Target, the abasic site processing protein from Betaproteobacteria (possibly one domain of it): MIPPSSKERIPKTKEGRRMSTNNARSETVAKAWTYRFPWARGQRCLIPAISYDEPYWGITHADPMAATKNTWWRFWRADGQAWALAGLWSEWTDPATGEVVPNFTALTQNCDEHPLLNLMHKPDPKLPPHAQDKRAVVPIEFADWDRWLEGTVEEASALIRVPGLEVFRHGPADPVKGAGVVLNLT

Starting binder, a nanobody of 125 residues: QVQLQESGGGTVQPGGSLKLSCSAAPEIFRRALYMGWFRQAPGQEREFVAGIQMSNGYTYYADSVKGRFTISRDNAMNAVYLQMNSVKAEDTAVYYCAAKTVNDDDDDDEYVSYWGQGTQVTVSS

In silico complex, binder last:
């Protein structure tokens, strides 16, 4: 999501490179400067994805010492449907041109206690294994789409949860050829 | 400075029991994604025996040792153990402790591997 005070449509680092759009942490979204007003206004969206990939840092190989670096893990729904990932939308006005630019971001949630999702993302060795603040996307079930999009903030907040293991089909990603949304949750 | 140190090897009779220990340097244990045991008999390739996924505590075993060997850990002692029960002649080997850790460099996605020096287990009457 483009910060309200941004001078550019795609913010850049001080080295002049384009910034990645950050995900919004659902635990702080009501207070975060970039997200608090879109959240309070109910400016919620659903981001469709066939699958998504996460960096895998677990060890499940038959020869666990053979791997030299992390791999990528792909997640599909077990029921064969596309994901609907919780997001926020907003509008940014370019101060140079007056152009109104719609934009969006994905919500994230803590997954430290989830036995599969906690294997994603490089662990910080300075933090305890169960307090890593690992991030996951927020899938919204079809039956809850209308309540996510049109419900109160309290109703929408109740839908932010990590799904049970049975919701996921998952495994090592092949080289990605372009389908699906790739989220950096850290 | 010793990074992984095995102990507890020795001679044991068929059907007997033996407990191997692996003590890790604190920084190795703290960064470990995996710790486990491998073994190598003369003239054979090193083979996986047992391991622990450190983040969730899941254990897994080679088929040849399932039901006879148990891997465990002691976080306070920075150690993992291999309890060997109902040992057989085919269990005779050098047993190696191994660890796979994160790199401390935030930009580095490569694992760091550590191996102990090995401890001999001999199953004989």
């Amino acid at each position: 999501m483009i910060p309200p005070s941004s001078k550019e449509r795609i913010p850049k680092t001080k080295e002049g490179r384009r910034m990645s759009t950050n995900n919004a942490r659902s635990e702080t979204v009501a207070k975060a400067w970039t997200y608090r007003f879109p959240w309070a206004r109910g400016q919620r969206c659903l981001i469709p994805a066939i699958s998504y990939d996460e960096p895998y840092w677990g060890i499940t190989h038959a020869d666990p010492m053979a791997a030299t670096k992390n791999t990528w893990w792909r997640f599909w729904r077990a029921d064969g449907q596309a994901w609907a990932l919780a997001g926020l939308w907003s509008e940014w006005t370019d101060p140079a041109t007056g152009e109104v630019v719609p934009n969006f971001t994905a919500l994230t949630q803590n997954c430290d206690e989830h036995p599969l999702l906690n294997l994603m993302h490089k662990p910080d060795p300075k933090l305890p294994p169960h307090a890593q603040d690992k991030r996951a996307v927020v899938p919204i079930e079809f039956a809850d789409w209308d309540r996510w999009l049109e419900g109160t903030v309290e109703e929408a907040s109740a839908l932010i949860r990590v799904p049970g293991l049975e919701v996921f089909r998952h495994g090592p990603a092949d080289p990605v050829k372009g389908a699906g949304v790739v989220l950096n949750l850290t | 400075q010793v990074q992984l140190q095995e102990s507890g090897g020795g001679t044991v009779q068929p059907g007997g029991s033996l407990k191997l220990s692996c003590s890790a340097a604190p920084e190795i244990f703290r960064r470990a994604l995996y710790m486990g045991w491998f073994r190598q008999a003369p003239g054979q390739e090193r083979e996986f025996v047992a391991g622990i996924q450190m983040s969730n505590g899941y254990t897994y075993y080679a088929d040849s040792v399932k039901g006879r060997f148990t891997i465990s850990r002691d976080n306070a002692m920075n150690a993992v153990y291999l309890q060997m029960n109902s040992v057989k002649a085919e269990d005779t080997a050098v047993y190696y402790c191994a660890a796979k850790t994160v790199n401390d460099d935030d930009d580095d996605d490569e694992y760091v591997s550590y191996w102990g020096q090995g401890t001999q287990v001999t199953v004989s009457s």

The site is made mostly of target loops. One stretch, from W57 to N70, offers the nonpolar surfaces of W57, I59, P64 and M65 alongside exposed backbone, while another presents K122, P123 and P125. The nanobody meets them with its three CDR loops and several framework residues. Numbering runs sequentially along each chain, without an antibody scheme.

All structures and binding effects described here are computed, not measured. Each candidate is built from, and compared with, the reference: the best design up to that point. Mutations are always in the binder.

## Candidate 1: positions 31, 34 and 102

The mutations are R31→M, Y34→E and V102→G. In CDR1, R31 rests on target P125 and Y34 covers target I59, P64 and M65. In CDR3, V102 touches target W57, K122, P123 and P125.

Per the model, this set probably lowers affinity greatly. No reliable complex emerges, so the new contacts are unknown. Plausibly, glutamate brings an unpaired charge to a nonpolar patch while glycine leaves a gap. The starting design remains the reference.

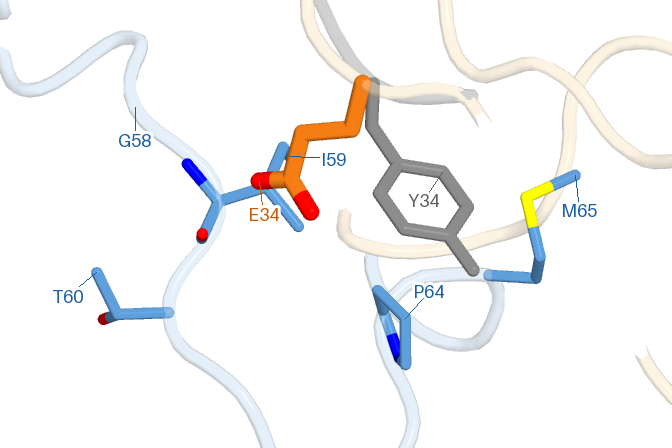
Y34→E laid onto the reference pose near target I59, P64 and M65, with the old side chain gray, the new one orange and target residues blue. Only one of the repeated predictions is pictured each time, with dashes for its possible hydrogen bonds; the text counts only contacts that most of the models share.

## Candidate 2: positions 34, 104 and 111

Here Y34→W alters the same CDR1 ring, joined by D104→Y and Y111→E in CDR3. D104 only grazes target P125. Y111 lies against target W57, I59 and A67 through N70, and its backbone hydrogen-bonds to that of target T68.

Carrying these mutations, the nanobody is probably a far weaker binder, and they are dropped. The model cannot place it with confidence. Exchanging a well-surrounded ring for a carboxylate is a likely cost, though the two enlarged side chains may also crowd their neighbors.

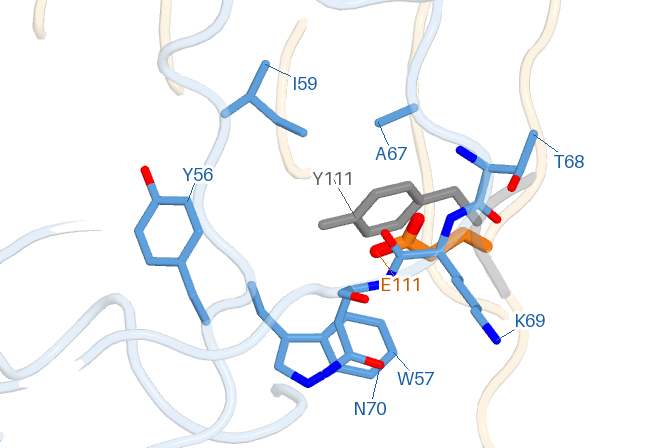
Y111→E laid onto the reference pose, with target W57, I59 and A67 through N70.

## Candidate 3: positions 102, 109 and 111

V102→T, D109→Q and Y111→I all lie in CDR3. All three original residues touch target W57, and D109 also contacts target K69 and shares a backbone hydrogen bond with target N70.

The mutations leave the predicted hold on the target much looser, and the reference stands. The binding geometry is again uncertain. Isoleucine is hydrophobic but may be a poor substitute for a flat ring, and the other two changes could add to the damage.

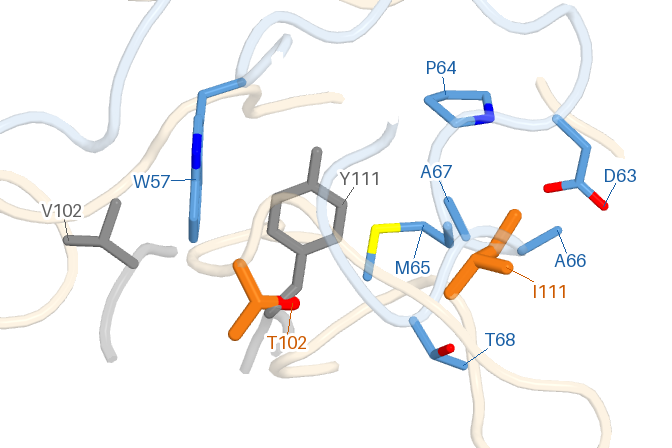
Y111→I and V102→T laid onto the reference pose, with target W57 and D63 through T68.

## Candidate 4: positions 60, 103 and 111

This candidate combines Y60→H, N103→S and Y111→F. Y60, in CDR2, brushes target I59 and H61, N103 makes a backbone hydrogen bond to target K122, and Y111 sits between target W57 and the loop around T68.

Introduced together, the mutations are a large predicted improvement for binding, and the candidate becomes the reference. F111 keeps the tyrosine's contacts, suggesting that the hydroxyl is dispensable. H60 settles against target H61. S103 lets go of target K122, but binder D106 gains a backbone hydrogen bond to that lysine and D109 a salt bridge. Binder N56 also reaches target P115. These additions may outweigh some contacts lost around target P64 and M65, although no single mutation can be credited.

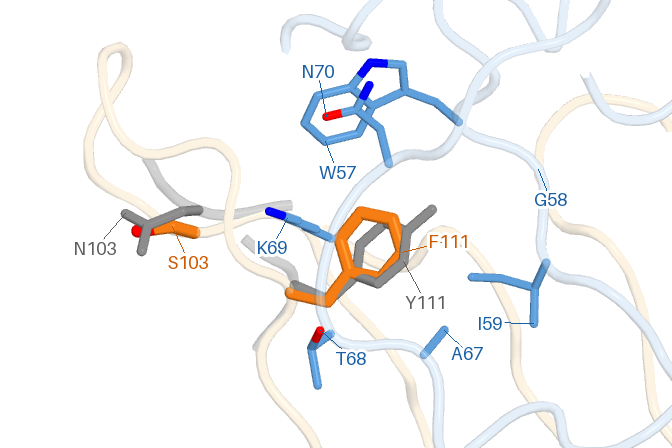
Y111→F and N103→S, with target W57, I59 and A67 through N70.

## Candidate 5: positions 34, 54 and 55

Y34→F is combined with M54→W and S55→A in CDR2. Y34 now touches target I59 and P64, M54 has no lasting partner on the target, and S55 skims the helical target residues N118 and L119.

The predicted consequence is strengthened binding, and all three mutations pass into the new reference. F34 recovers contact with target M65, framework residue F38 regains target P64, and A55 rests against target N118. W54 makes no consistent contact. Shedding two hydroxyls may allow closer packing with less water to strip away.

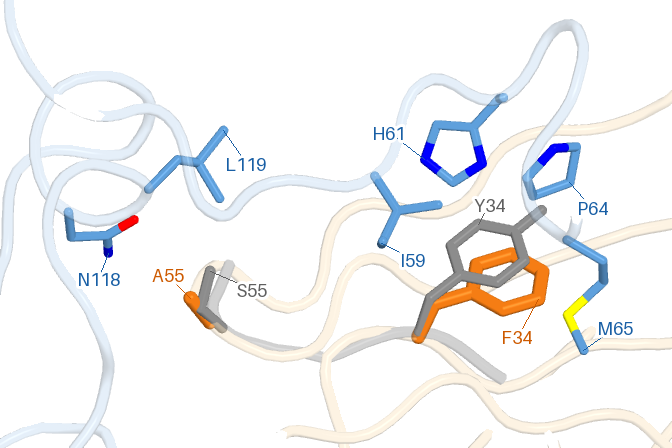
Y34→F and S55→A, with target I59, P64, M65, N118 and L119.

## Candidate 6: positions 53, 56 and 111

The mutations are Q53→R, N56→G and F111→L. Q53 contacts target G58, I59 and L119 and hydrogen-bonds to the I59 backbone. N56 touches target P115 and bonds to its backbone, while F111 occupies the pocket beside target W57.

Adding these mutations should make binding much weaker, so none is kept. R53 makes only glancing contacts, G56 disengages, and L111 no longer reaches target I59 or N70. Losing two hydrogen bonds from CDR2 and part of the pocket filling probably explains the decline.

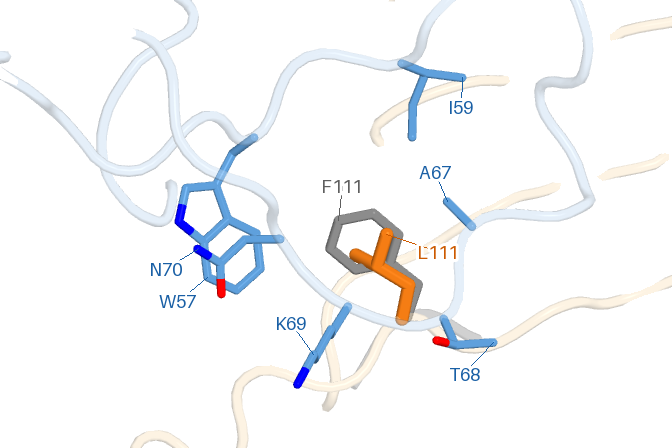
F111→L, with target W57, I59 and A67 through N70.

## Candidate 7: positions 56, 106 and 113

N56→M comes with D106→W and S113→V in CDR3. N56 bonds to the backbone of target P115, D106 forms a salt bridge with target K126 and a backbone bond to target K122, and S113 lightly touches target M65.

The model suggests that these mutations sharply lower affinity, leaving the reference unchanged. M56 contacts target P115 and N118, and V113 meets target M65, but the N56 hydrogen bond and D106 salt bridge disappear. Added hydrophobic surface apparently does not repay these specific polar interactions.

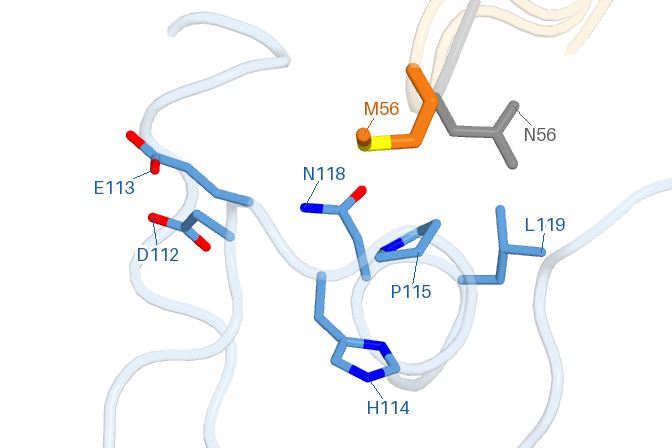
N56→M, with target H114, P115, N118 and L119.

## Candidate 8: positions 34, 60 and 111

F34→Y and H60→Y restore two starting residues, and F111→G removes a side chain. F34 covers target I59, P64 and M65, H60 hydrogen-bonds to target H61, and F111 lies against target W57, I59 and the T68 loop.

With these mutations, the nanobody is probably a much weaker binder than the reference, which is retained. Y34 keeps the same partners, and Y60 touches target I59 and H61 without the hydrogen bond. G111 loses its grip altogether, making the emptied pocket the likeliest cause.

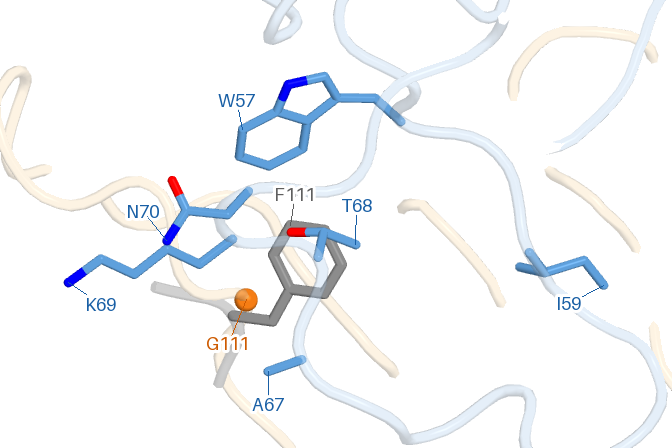
F111→G, with target W57, I59 and A67 through N70.

## Candidate 9: positions 28, 34 and 111

F34→Y and F111→G recur at the same two aromatic contacts, now with I28→V at a CDR1 position that does not engage the target. H60 stays in place.

This combination leaves the modelled hold far looser and is set aside. V28 and G111 make no lasting contact, Y34 keeps its partners, and binder L33 and K100 both lose target I59. Keeping H60 does not rescue the design, which points again to the missing ring at 111.

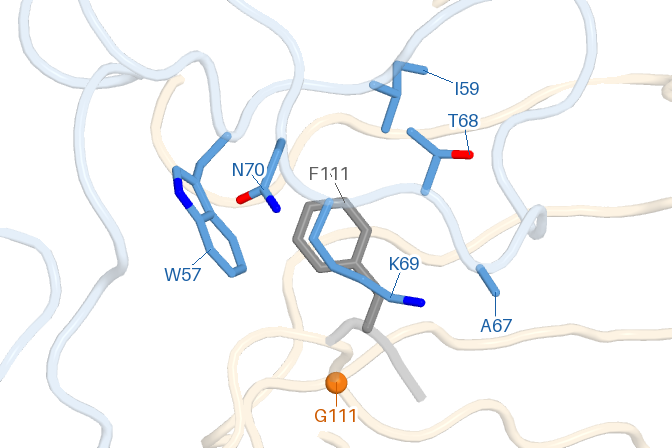
F111→G, with target W57, I59, T68 and K69.

## Candidate 10: positions 31, 33 and 110

The mutations are R31→T, L33→V and E110→Q. R31 rests on target P125, L33 spans target I59 and P123, and E110 just reaches target T68 and K69.

In this binder, the set is a predicted setback for binding and is not adopted. T31 retains target P125 and Q110 stays peripheral. V33 keeps target P123 but loses I59, as do the packing contacts of binder Q53 and K100. Valine may simply be too short to span both surfaces.

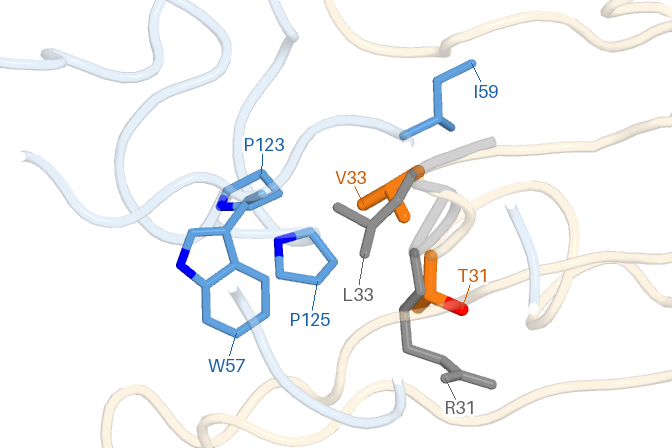
L33→V and R31→T, with target W57, I59, P123 and P125.

## Candidate 11: positions 33, 58 and 114

L33→F is joined by Y58→N in CDR2 and Y114→R in CDR3. L33 lies between target I59 and P123, Y58 leans on target P115, and Y114 grazes target M65.

The expected consequence is greatly weakened binding, so the reference stays. F33 keeps both partners and adds target W57, while binder V102 loses W57 and K100 loses target I59. N58 leaves target P115, binder N56 stops packing there, and R114 remains marginal. The larger ring may displace its neighbors just as CDR2 loses support.

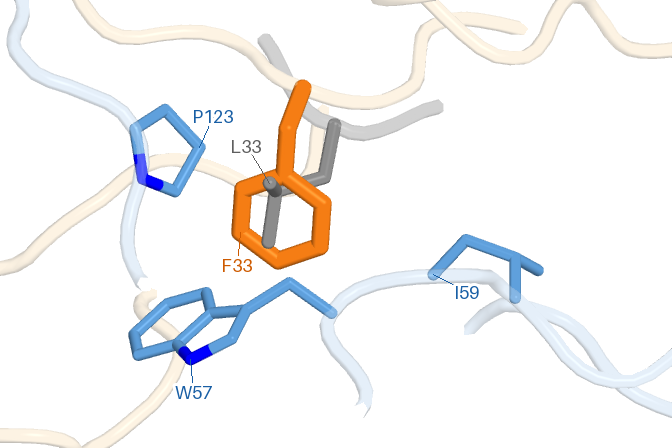
L33→F, with target W57, I59 and P123.

## Candidate 12: positions 30, 56 and 99

R30→S, N56→I and A99→S change one residue in each CDR. R30 rests on target P125, N56 bonds to the backbone of target P115, and A99 makes slight contact with target M65.

Adding this set should weaken binding substantially, and it is discarded. S30 scarcely reaches target P125 and S99 stays marginal. I56 touches target P115 and N118 but, like glycine and methionine, offers no side-chain hydrogen bond, a plausible shared defect. The salt bridge from binder D109 to target K122 also disappears.

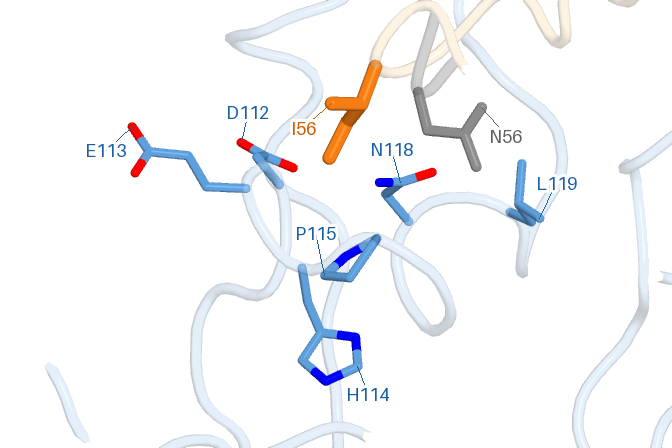
N56→I, with target H114, P115, N118 and L119.

## Candidate 13: positions 60, 110 and 111

Here the mutations are H60→Y, E110→D and F111→S. H60 pairs with target H61, E110 brushes target T68 and K69, and F111 fills the adjoining pocket.

According to the model, they probably lower affinity, and none is carried forward. S111 only skims target A67 and T68. However, D110 forms a salt bridge with target K69, and Y60 touches target H61 and bonds to the backbone of target N184. These gains may explain why the decline is milder than in other candidates lacking a ring at 111.

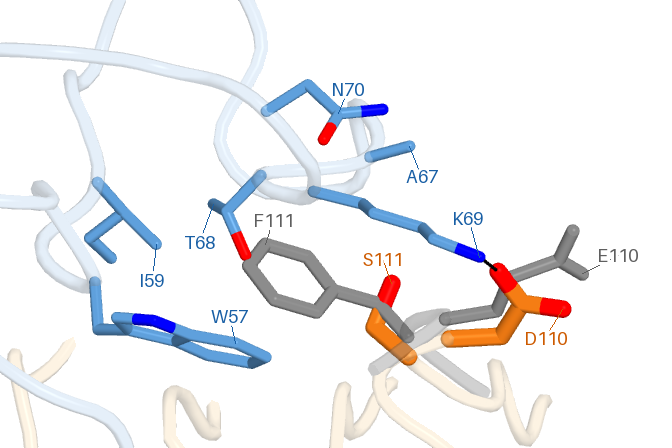
F111→S and E110→D, with target W57, I59 and A67 through N70.

## Candidate 14: positions 31, 51 and 111

This candidate carries R31→E, G51→Y and F111→D. R31 touches target P125, G51 in CDR2 has no regular target contact, and F111 lies against target W57, I59 and the T68 loop.

So altered, the nanobody is probably a far weaker binder, and the reference holds. No trustworthy complex is obtained. Aspartate at 111 would put charge against nonpolar surface, as glutamate would, and a tyrosine may not fit where glycine sits.

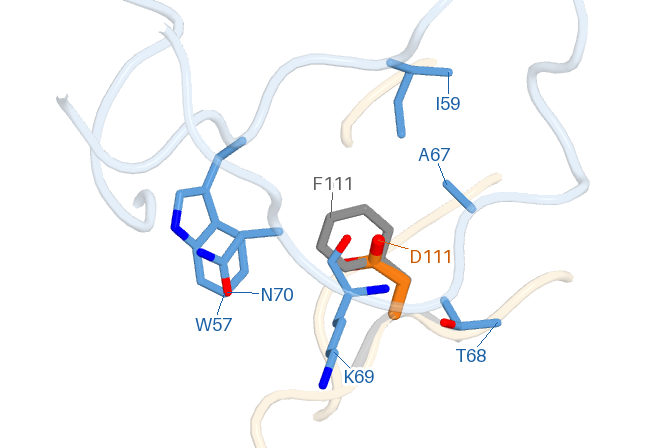
F111→D laid onto the reference pose, with target W57, I59 and A67 through N70.

## Candidate 15: positions 53, 55 and 106

The mutations are Q53→R, A55→T and D106→V. Q53 fits against target G58, I59 and L119, A55 touches target N118, and D106 engages target K122 and K126.

They leave the predicted hold much looser and are not kept. R53 preserves the hydrogen bond to the target I59 backbone but not the surrounding packing. T55 merely brushes target L119, and V106 gives up both polar links. The binder shifts, and its L33, F34 and F38 each lose a contact, perhaps because bulkier CDR2 residues push it out of position.

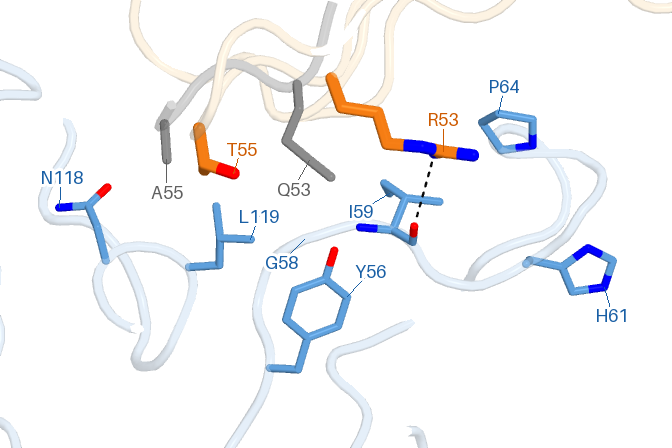
Q53→R and A55→T, with target G58, I59, N118 and L119.

## What the target asks of a binder

The best design is candidate 5, which carries Y34→F, M54→W, S55→A, Y60→H, N103→S and Y111→F. It has a confidently modelled interface and is predicted to bind far better than the starting nanobody.

Its sequence: QVQLQESGGGTVQPGGSLKLSCSAAPEIFRRALFMGWFRQAPGQEREFVAGIQWANGYTHYADSVKGRFTISRDNAMNAVYLQMNSVKAEDTAVYYCAAKTVSDDDDDDEFVSYWGQGTQVTVSS

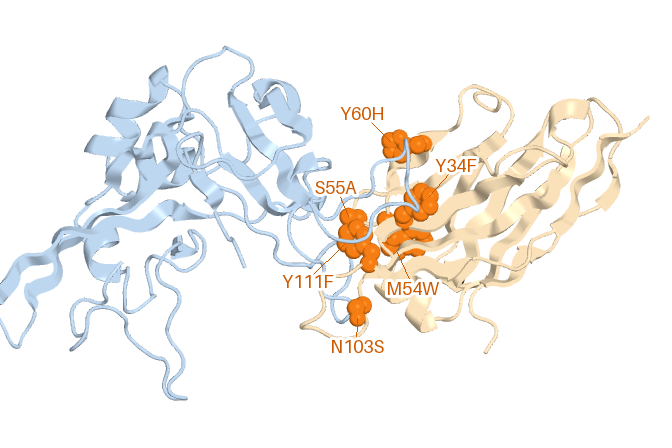
The whole final complex, with the target pale blue, the binder pale orange and the side chains that differ from the start as orange spheres.

Because mutations always come in groups, the preferences at individual positions are inferences. The predictions most consistently favor an aromatic ring at binder position 111, against target W57, I59 and the T68 loop, with phenylalanine in the best designs. They also favor phenylalanine at 34, which covers the target's P64 and M65 patch with framework residues F38, F48 and W115. Leucine at 33 suits the span between target I59 and P123, and K100 and V102 complete the surrounding packing.

Around this core, the predictions favor well-placed polar groups: Q53 and N56 for the target backbone at I59 and P115, H60 for target H61, and D106 and D109 for target K126 and K122. A small residue at 55 and the Y58 ring support CDR2. They disfavor small, aliphatic or acidic residues at 111, glutamate or tryptophan at 34, arginine at 53, and nonpolar replacements for N56 or D106.